# Fitting a nanobody to the strand edge of a DUF1330 protein

An exposed β-strand poses a double chemical problem. Its backbone needs hydrogen-bond partners at the right spacing, while its side chains, here a mixture of charged, polar and hydrophobic groups, each need a suitable neighbour. The target was a DUF1330 domain-containing protein from Alphaproteobacteria, possibly one domain of it, and the binder was a 113-residue nanobody.

Target sequence: MRRMMAEFVDPARDALAAFRELPDDRPIMMLNLIRYRPRAVYPAAHPLIGEEISGKDAYGRYRREAAAPFERAGGEQIWAGAPDLTVIGPRDENWDLAFIARYPTGAAFIAMLKDPDYQAAVVHRQAGVADSRLIRCGEPGR

Starting nanobody: QVQLVESGGGLVQPGRSLRLSCAASGYDVGNYAMAWYRQAPGKQRELVASIDPMDFTKYADSVKGRFTISRDNGKNTVYLQMNSLKPEDTAVYYCNVKLDNYWGQGTQVTVSS

Folding the sequences together gives this model.
């Protein structure tokens, strides 16, 4: 039986509620791990339903279409890497992309999620991503 | 072992161009957001341009349309093409790795009429 127990694509409501209660007087770092679906899965009503699109290519669409709302939020992708190997973790855990995005505030990140252009883009992330982690980080030492 | 070396600065007349280079060792410039900052005498260091790992760029309003940041991952080098230089561009220009706030030693650009 596969080790995969749950797939995490979209933010949980209770996580976003907690996010809004964290201090918001300085920049935040958003740590990302992404694993692509082999094939993108679009909703039945979406124009791309039935198209042979890889998960990676769907994620590429998401990134291109989310670029403007990301920039308006003051977002900046400060680091990225291609994961080679999970050295400590579940034996079958594999990631395709790792990156860190900086936002000037937590409110800026929330504003991006509410941006209509982002909401239009996010369907491609949902279609392309099999599993992900999105972790808000502050300064070390606390 | 970690090193950022800026070069390409000099004295030029207004309206001319310069190309700055930032050669990196110990960093893979393709993995990090890289930036050029500048500091004029008596002023605070200011962001001029940045480029992220996916080649998204940002520019200070004062340089938009005149300056272009770029990266060559094969040479592990970041560039700043500076066109239509003005006296107010006079400064020491610094290369920066944004994640860990690591800086080069800087290169002087002087634009003098």
């Amino acid at each position: 039986m596969r080790r995969m127990m749950a797939e995490f694509v979209d933010p949980a409501r209770d996580a976003l509620a907690a996010f809004r209660e964290l201090p918001d007087d300085r920049p935040i770092m958003m740590l990302n791990l992404i694993r692509y679906r082999p094939r993108a899965v679009y909703p039945a009503a979406h124009p791309l339903i039935g198209e042979e699109i890889s998960g990676k290519d769907a994620y590429g669409r998401y990134r291109r279409e989310a670029a403007a709302p990301f920039e308006r939020a003051g977002g900046e992708q400060i680091w990225a890497g291609a994961p080679d190997l999970t050295v400590i973790g579940p034996r079958d855990e594999n990631w395709d992309l790792a990156f860190i995005a900086r936002y000037p505030t937590g409110a800026a990140f929330i504003a991006m999620l509410k941006d209509p252009d982002y909401q239009a883009a996010v369907v491609h992330r949902q279609a392309g991503v099999a599993d992900s982690r999105l972790i808000r980080c502050g300064e070390p030492g606390r | 072992q970690v090193q950022l070396v800026e070069s390409g600065g000099g004295l030029v007349q207004p309206g001319r161009s310069l190309r700055l280079s930032c050669a990196a060792s110990g960093y893979d410039v393709g993995n990090y957001a890289m930036a050029w900052y500048r500091q004029a005498p008596g002023k605070q260091r200011e962001l001029v341009a940045s480029i992220d790992p996916m080649d998204f760029t940002k520019y200070a309003d004062s340089v938009k349309g005149r300056f272009t940041i770029s990266r060559d991952n094969g040479k592990n080098t970041v560039y700043l093409q500076m066109n239509s230089l003005k006296p107010e561009d006079t400064a020491v220009y610094y290369c920066n790795v944004k994640l860990d706030n690591y800086w080069g030693q800087g290169t002087q650009v002087t634009v003098s009429s």

All structures and binding changes here were computed, and none was observed experimentally. Numbering runs sequentially along each chain and follows no antibody scheme.

In the starting model, the binder's Asn31 and Ala33 in CDR1 paired backbone to backbone with the target's Ala80 and Ile78. CDR2 lay against the same strand and the helical Arg63, while CDR3 met Glu76, Ile78 and Trp79. Each candidate was built on the best design so far, called the reference. Substitutions always refer to the binder.

## Y32W and A33S

Next to the reference, the Y32W/A33S candidate was predicted to bind far worse. Tyr32 had rested against the target's Trp79, and Ala33 against Ile78. The candidate could not be placed reliably, so the costs of a larger ring and an added hydroxyl remained unresolved.

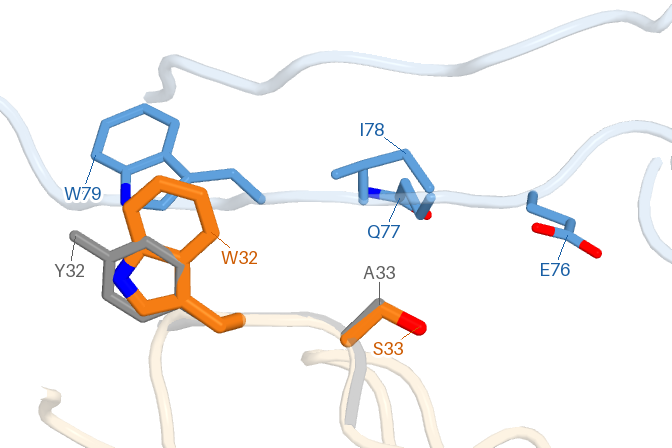
A33S and Y32W near target Glu76, Gln77, Ile78 and Trp79, with old side chains gray, new ones orange and target residues blue. Here and below, any dashes link polar atoms that lie close in one sampled model; the text follows the consensus of the predictions, so the two can differ.

## N31L and F56M

Scoring N31L with F56M suggested poorer binding. Asn31 had hydrogen-bonded to the target's Ala80 backbone through its side chain, which leucine cannot do, and Phe56 in CDR2 had only grazed Glu71. With the pose again uncertain, the contacts offered no firm explanation.

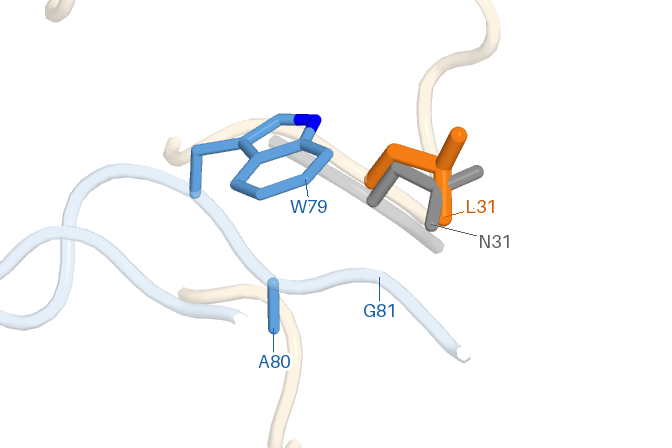
N31L beside target Trp79, Ala80 and Gly81.

## M54F and T57I

Against the target, the M54F/T57I candidate performed far better than the reference in the prediction. In CDR2, Met54 had touched only the target's Arg63, whereas Phe54 also reached Gln77, Ala80, Leu97 and Phe99. The ring plausibly filled a partly hydrophobic recess between helix and sheet. Position 57 made no lasting contact before or after, making Phe54 the likelier contributor, though it was not tested alone. This candidate became the reference.

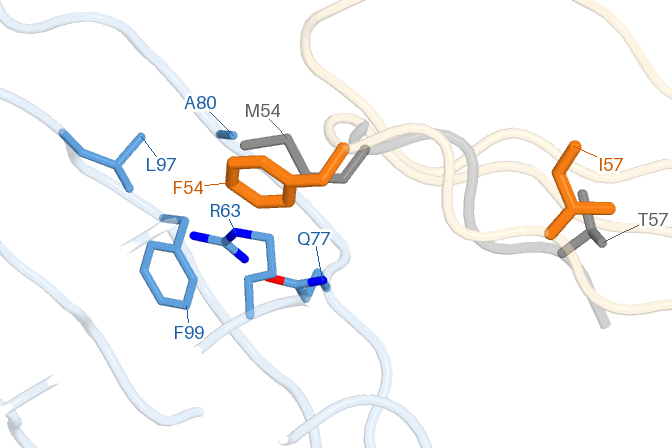
M54F and T57I, shown with target Arg63, Gln77, Ala80, Leu97 and Phe99.

## D28P and F56S

The D28P/F56S candidate was predicted to bind better than the reference. Position 28 in CDR1 stayed clear of the target, Ser56 gave up the ring's contact with Glu71, and the binder's Asp52 lost a hydrogen bond to Gln77. The contacts therefore did not explain the gain, although proline may have stiffened the loop. Both substitutions were carried forward.

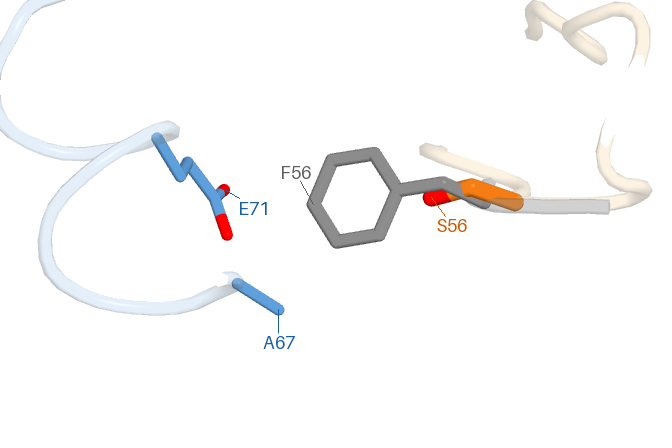
F56S near target Ala67 and Glu71.

## Y32S and K58F

Modelling Y32S with K58F suggested weaker binding. Ser32 traded aromatic packing on the target's Trp79 for a hydrogen bond to the Ile78 backbone. In CDR2, Phe58 lost the contact that Lys58 had made with the helical Glu71. Either loss could have mattered, and the reference stayed.

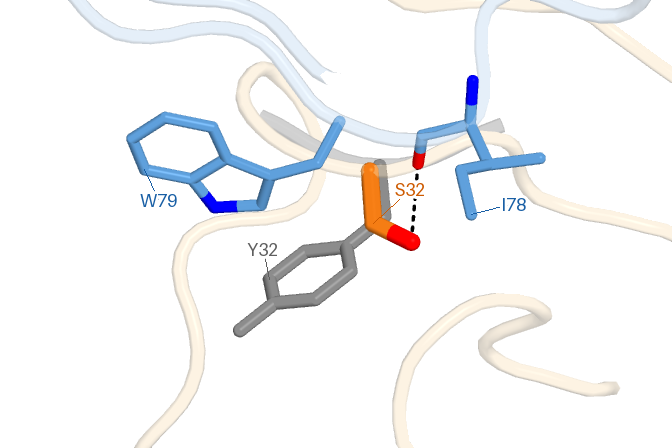
Y32S beside target Ile78 and Trp79.

## N31F and K98R

The N31F/K98R candidate performed far worse than the reference in the model. Phe31 kept the backbone pairing and leaned on the target's Trp79, but lost the side-chain hydrogen bond to Ala80. In CDR3, Arg98 preserved the salt bridge to Glu76 and remained near the like-charged Arg102, but no longer made a backbone hydrogen bond with it. The added packing apparently did not repay these losses.

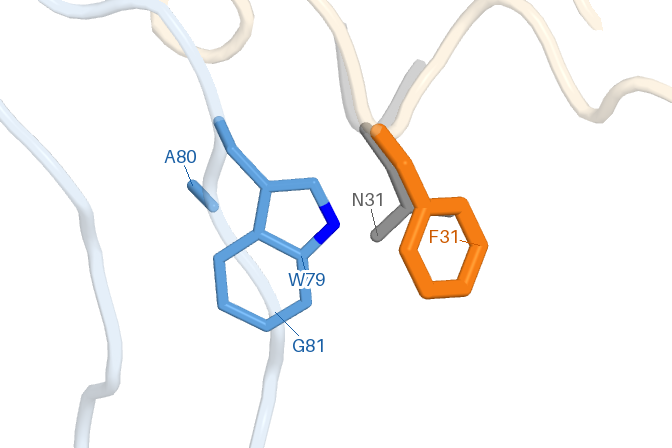
N31F beside target Trp79, Ala80 and Gly81.

## N31M and K58N

Next to the reference, the N31M/K58N candidate was expected to bind worse. Met31 likewise exchanged the side-chain hydrogen bond for contact with the target's Trp79. The shorter, uncharged Asn58 only brushed Glu71, consistent with a long basic side chain suiting that acidic neighbour.

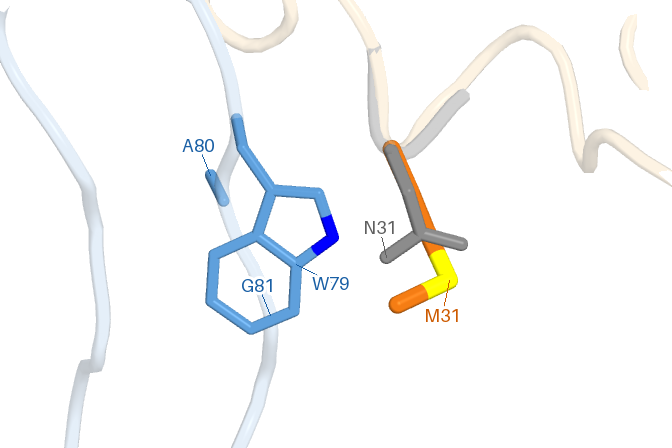
N31M with target Trp79, Ala80 and Gly81.

## N31S and F54L

Scoring N31S with F54L suggested much poorer binding. Ser31 preserved asparagine's hydrogen bonding to the target's Ala80. Leu54 gained a backbone hydrogen bond with Arg63 but fell short of Leu97, and the binder's Leu99 slipped off Trp79. A less completely filled recess was the likelier cause.

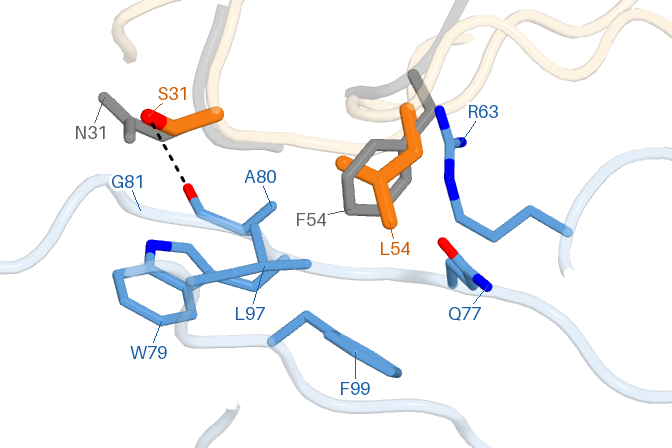
F54L and N31S, shown with target Arg63, Gln77, Trp79, Ala80, Gly81, Leu97 and Phe99.

## N31M and L99N

Against the target, the N31M/L99N candidate was predicted to perform far worse than the reference. Met31 behaved as before. Asn99 hydrogen-bonded to the target's Glu76 but abandoned leucine's packing on Ile78 and Trp79. The drop exceeded that of N31M/K58N, suggesting that a small polar residue was a costly replacement here.

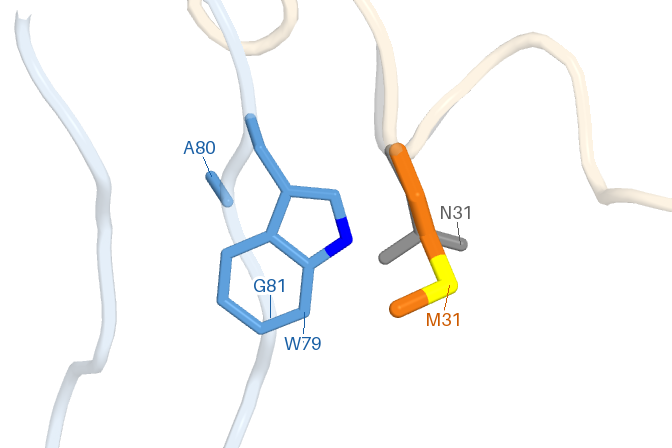
N31M near target Trp79, Ala80 and Gly81.

## Y32W and P53G

The Y32W/P53G candidate bound far worse than the reference in the model. Trp32 still lay against the target's Trp79. Gly53 paired with the Gln77 backbone but lost proline's contacts with Trp79 and Ala80, and probably loosened CDR2. Y32W had now appeared in two large predicted losses, so glycine could not take all the blame.

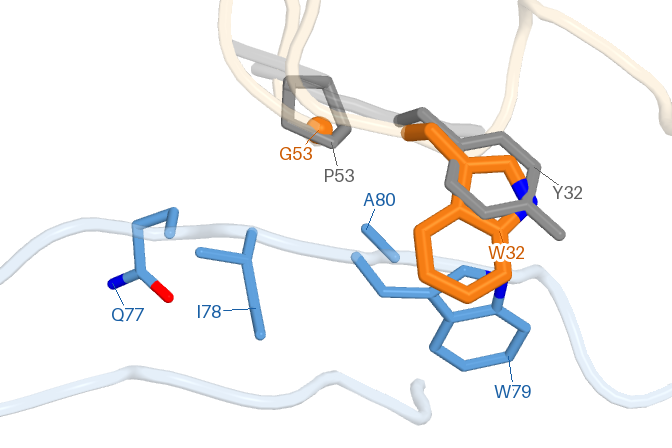
P53G and Y32W along target Gln77, Ile78, Trp79 and Ala80.

## N31W and L99I

Modelling N31W with L99I suggested poorer binding. Trp31 retained only the backbone pairing with the target's Ala80, while Ile99 held Ile78 but lost Trp79. Both positions gave up an interaction without gaining another.

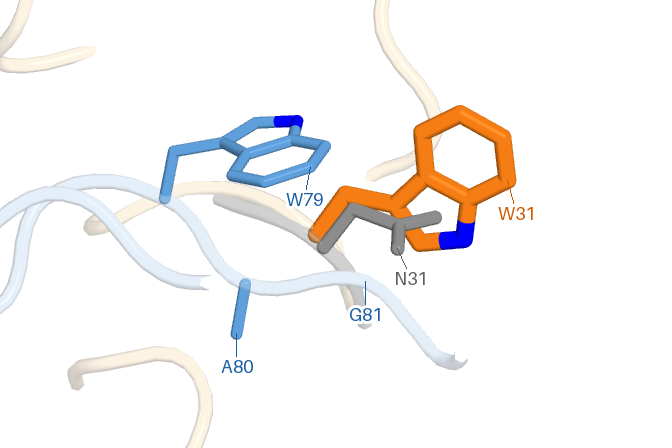
N31W beside target Trp79, Ala80 and Gly81.

## S56F and K98R

The S56F/K98R candidate was computed to perform worse than the reference. The restored Phe56 touched the target's Arg63 and Ala67. Arg98 again kept the Glu76 salt bridge and lost the backbone hydrogen bond with Arg102, while the binder's Leu99 left Trp79. The bulkier guanidinium group may have disturbed CDR3.

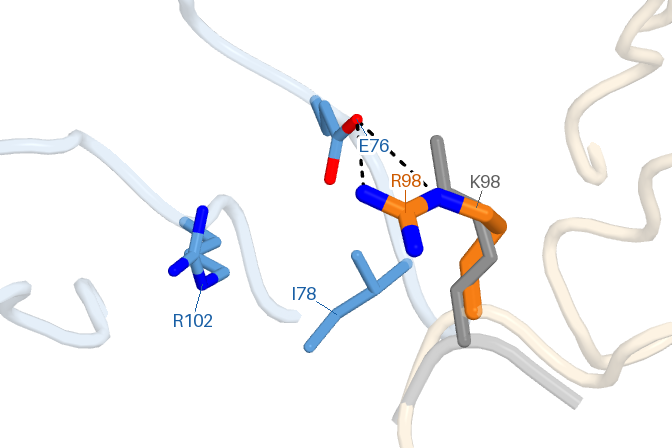
K98R with target Glu76, Ile78 and Arg102.

## N31L and F54L

Next to the reference, the N31L/F54L candidate was predicted to bind far worse. Leu31 lost the side-chain hydrogen bond to the target's Ala80. Leu54 touched only Arg63 and Ala80, releasing Gln77, Leu97 and Phe99. This repeated large drop with F54L supported the inference that the recess needed the ring.

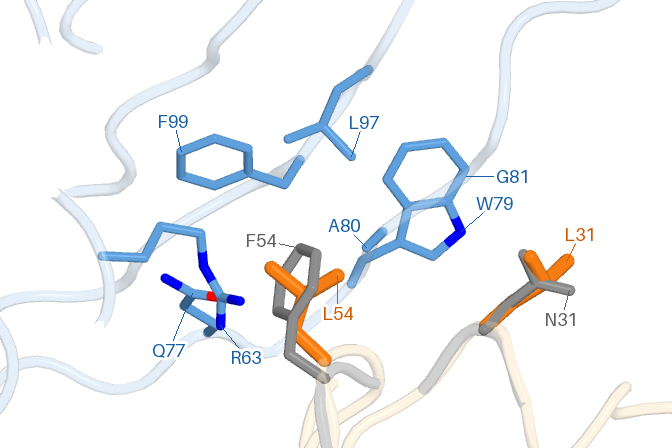
F54L and N31L, shown with target Arg63, Gln77, Trp79, Ala80, Gly81, Leu97 and Phe99.

## F54V and K98L

Scoring F54V with K98L suggested much weaker binding. No dependable pose emerged. Valine was probably too short to replace the ring, and leucine could not form lysine's salt bridge to the target's Glu76, but their effects could not be separated.

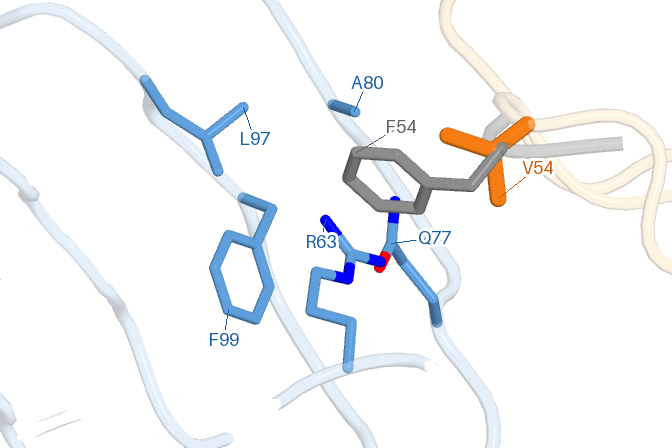
F54V with target Arg63, Gln77, Ala80, Leu97 and Phe99.

## A33L and L99Y

Against the target, the A33L/L99Y candidate performed better than the reference in the prediction. Leu33 kept alanine's backbone pairing and packing with the target's Ile78 and extended to Glu76. Tyr99 left Trp79 but still covered Ile78, while packing against and hydrogen-bonding to Glu76 and Arg102. Unlike asparagine or isoleucine, it combined hydrophobic surface with a polar tip, which plausibly suited this mixed patch. The pair shared the credit, and the candidate became the reference.

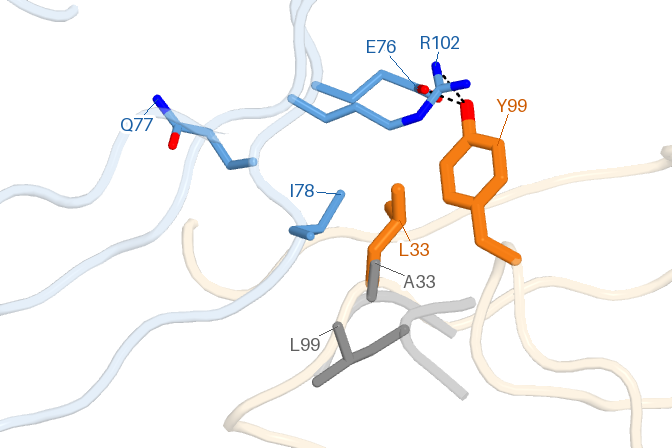
L99Y and A33L with target Glu76, Gln77, Ile78 and Arg102, the old binder laid onto the new pose.

## P53I and S56K

The P53I/S56K candidate was predicted to bind far worse than the reference. Ile53 kept proline's contacts and added the target's Ile78, and the previously idle position 56 formed a salt bridge to Glu71. However, the binder's Phe54 withdrew from Ala80, Leu97 and Phe99. Proline may have been shaping the loop to seat its neighbour.

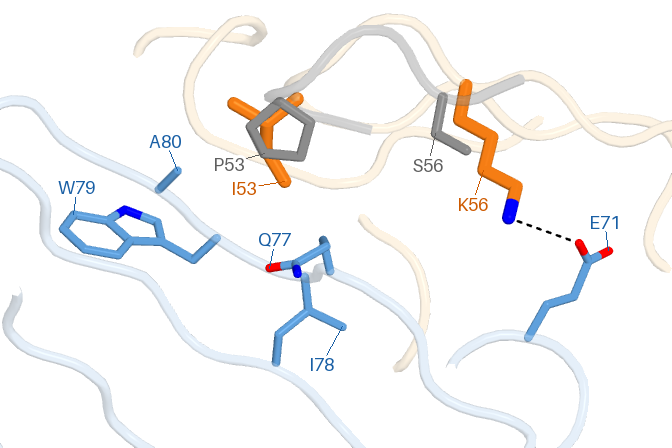
P53I and S56K with target Glu71, Gln77, Ile78, Trp79 and Ala80.

## What the target wanted

The best design carried D28P, A33L, M54F, F56S, T57I and L99Y. It was predicted to bind far better than the starting nanobody, with a confidently modelled interface.

Final nanobody: QVQLVESGGGLVQPGRSLRLSCAASGYPVGNYLMAWYRQAPGKQRELVASIDPFDSIKYADSVKGRFTISRDNGKNTVYLQMNSLKPEDTAVYYCNVKYDNYWGQGTQVTVSS

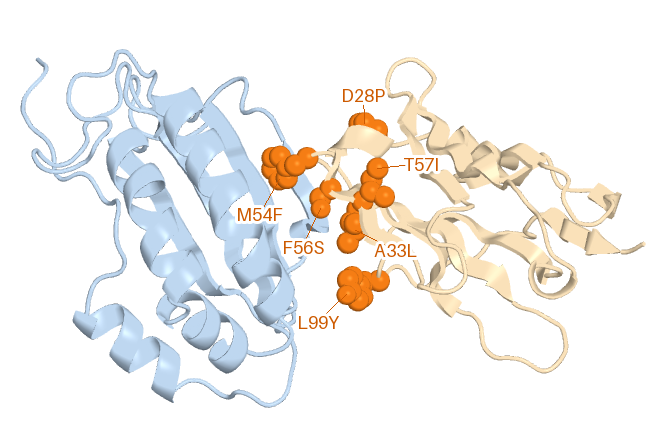
The final complex, with the target pale blue, the binder pale orange and side chains that differ from the start as orange spheres.

The predictions favored a binder that paired with the target's strand through positions 31 and 33, with Asn31 adding a side-chain hydrogen bond, Tyr32 resting on Trp79 and Leu33 covering Ile78. In CDR2, they favored an aromatic ring at 54 reaching the target's Leu97 and Phe99, proline beside it, and Lys58 near Glu71. In CDR3, they favored Lys98 against Glu76 and a ring with a polar tip at 99, spanning Glu76, Ile78 and Arg102.

Because substitutions came in pairs, these preferences remained inferences. The predictions argued against hydrophobic replacements at 31, smaller aliphatic residues at 54, replacing Tyr32, Pro53 or either lysine, and gaining a contact at the expense of the packing around Phe54.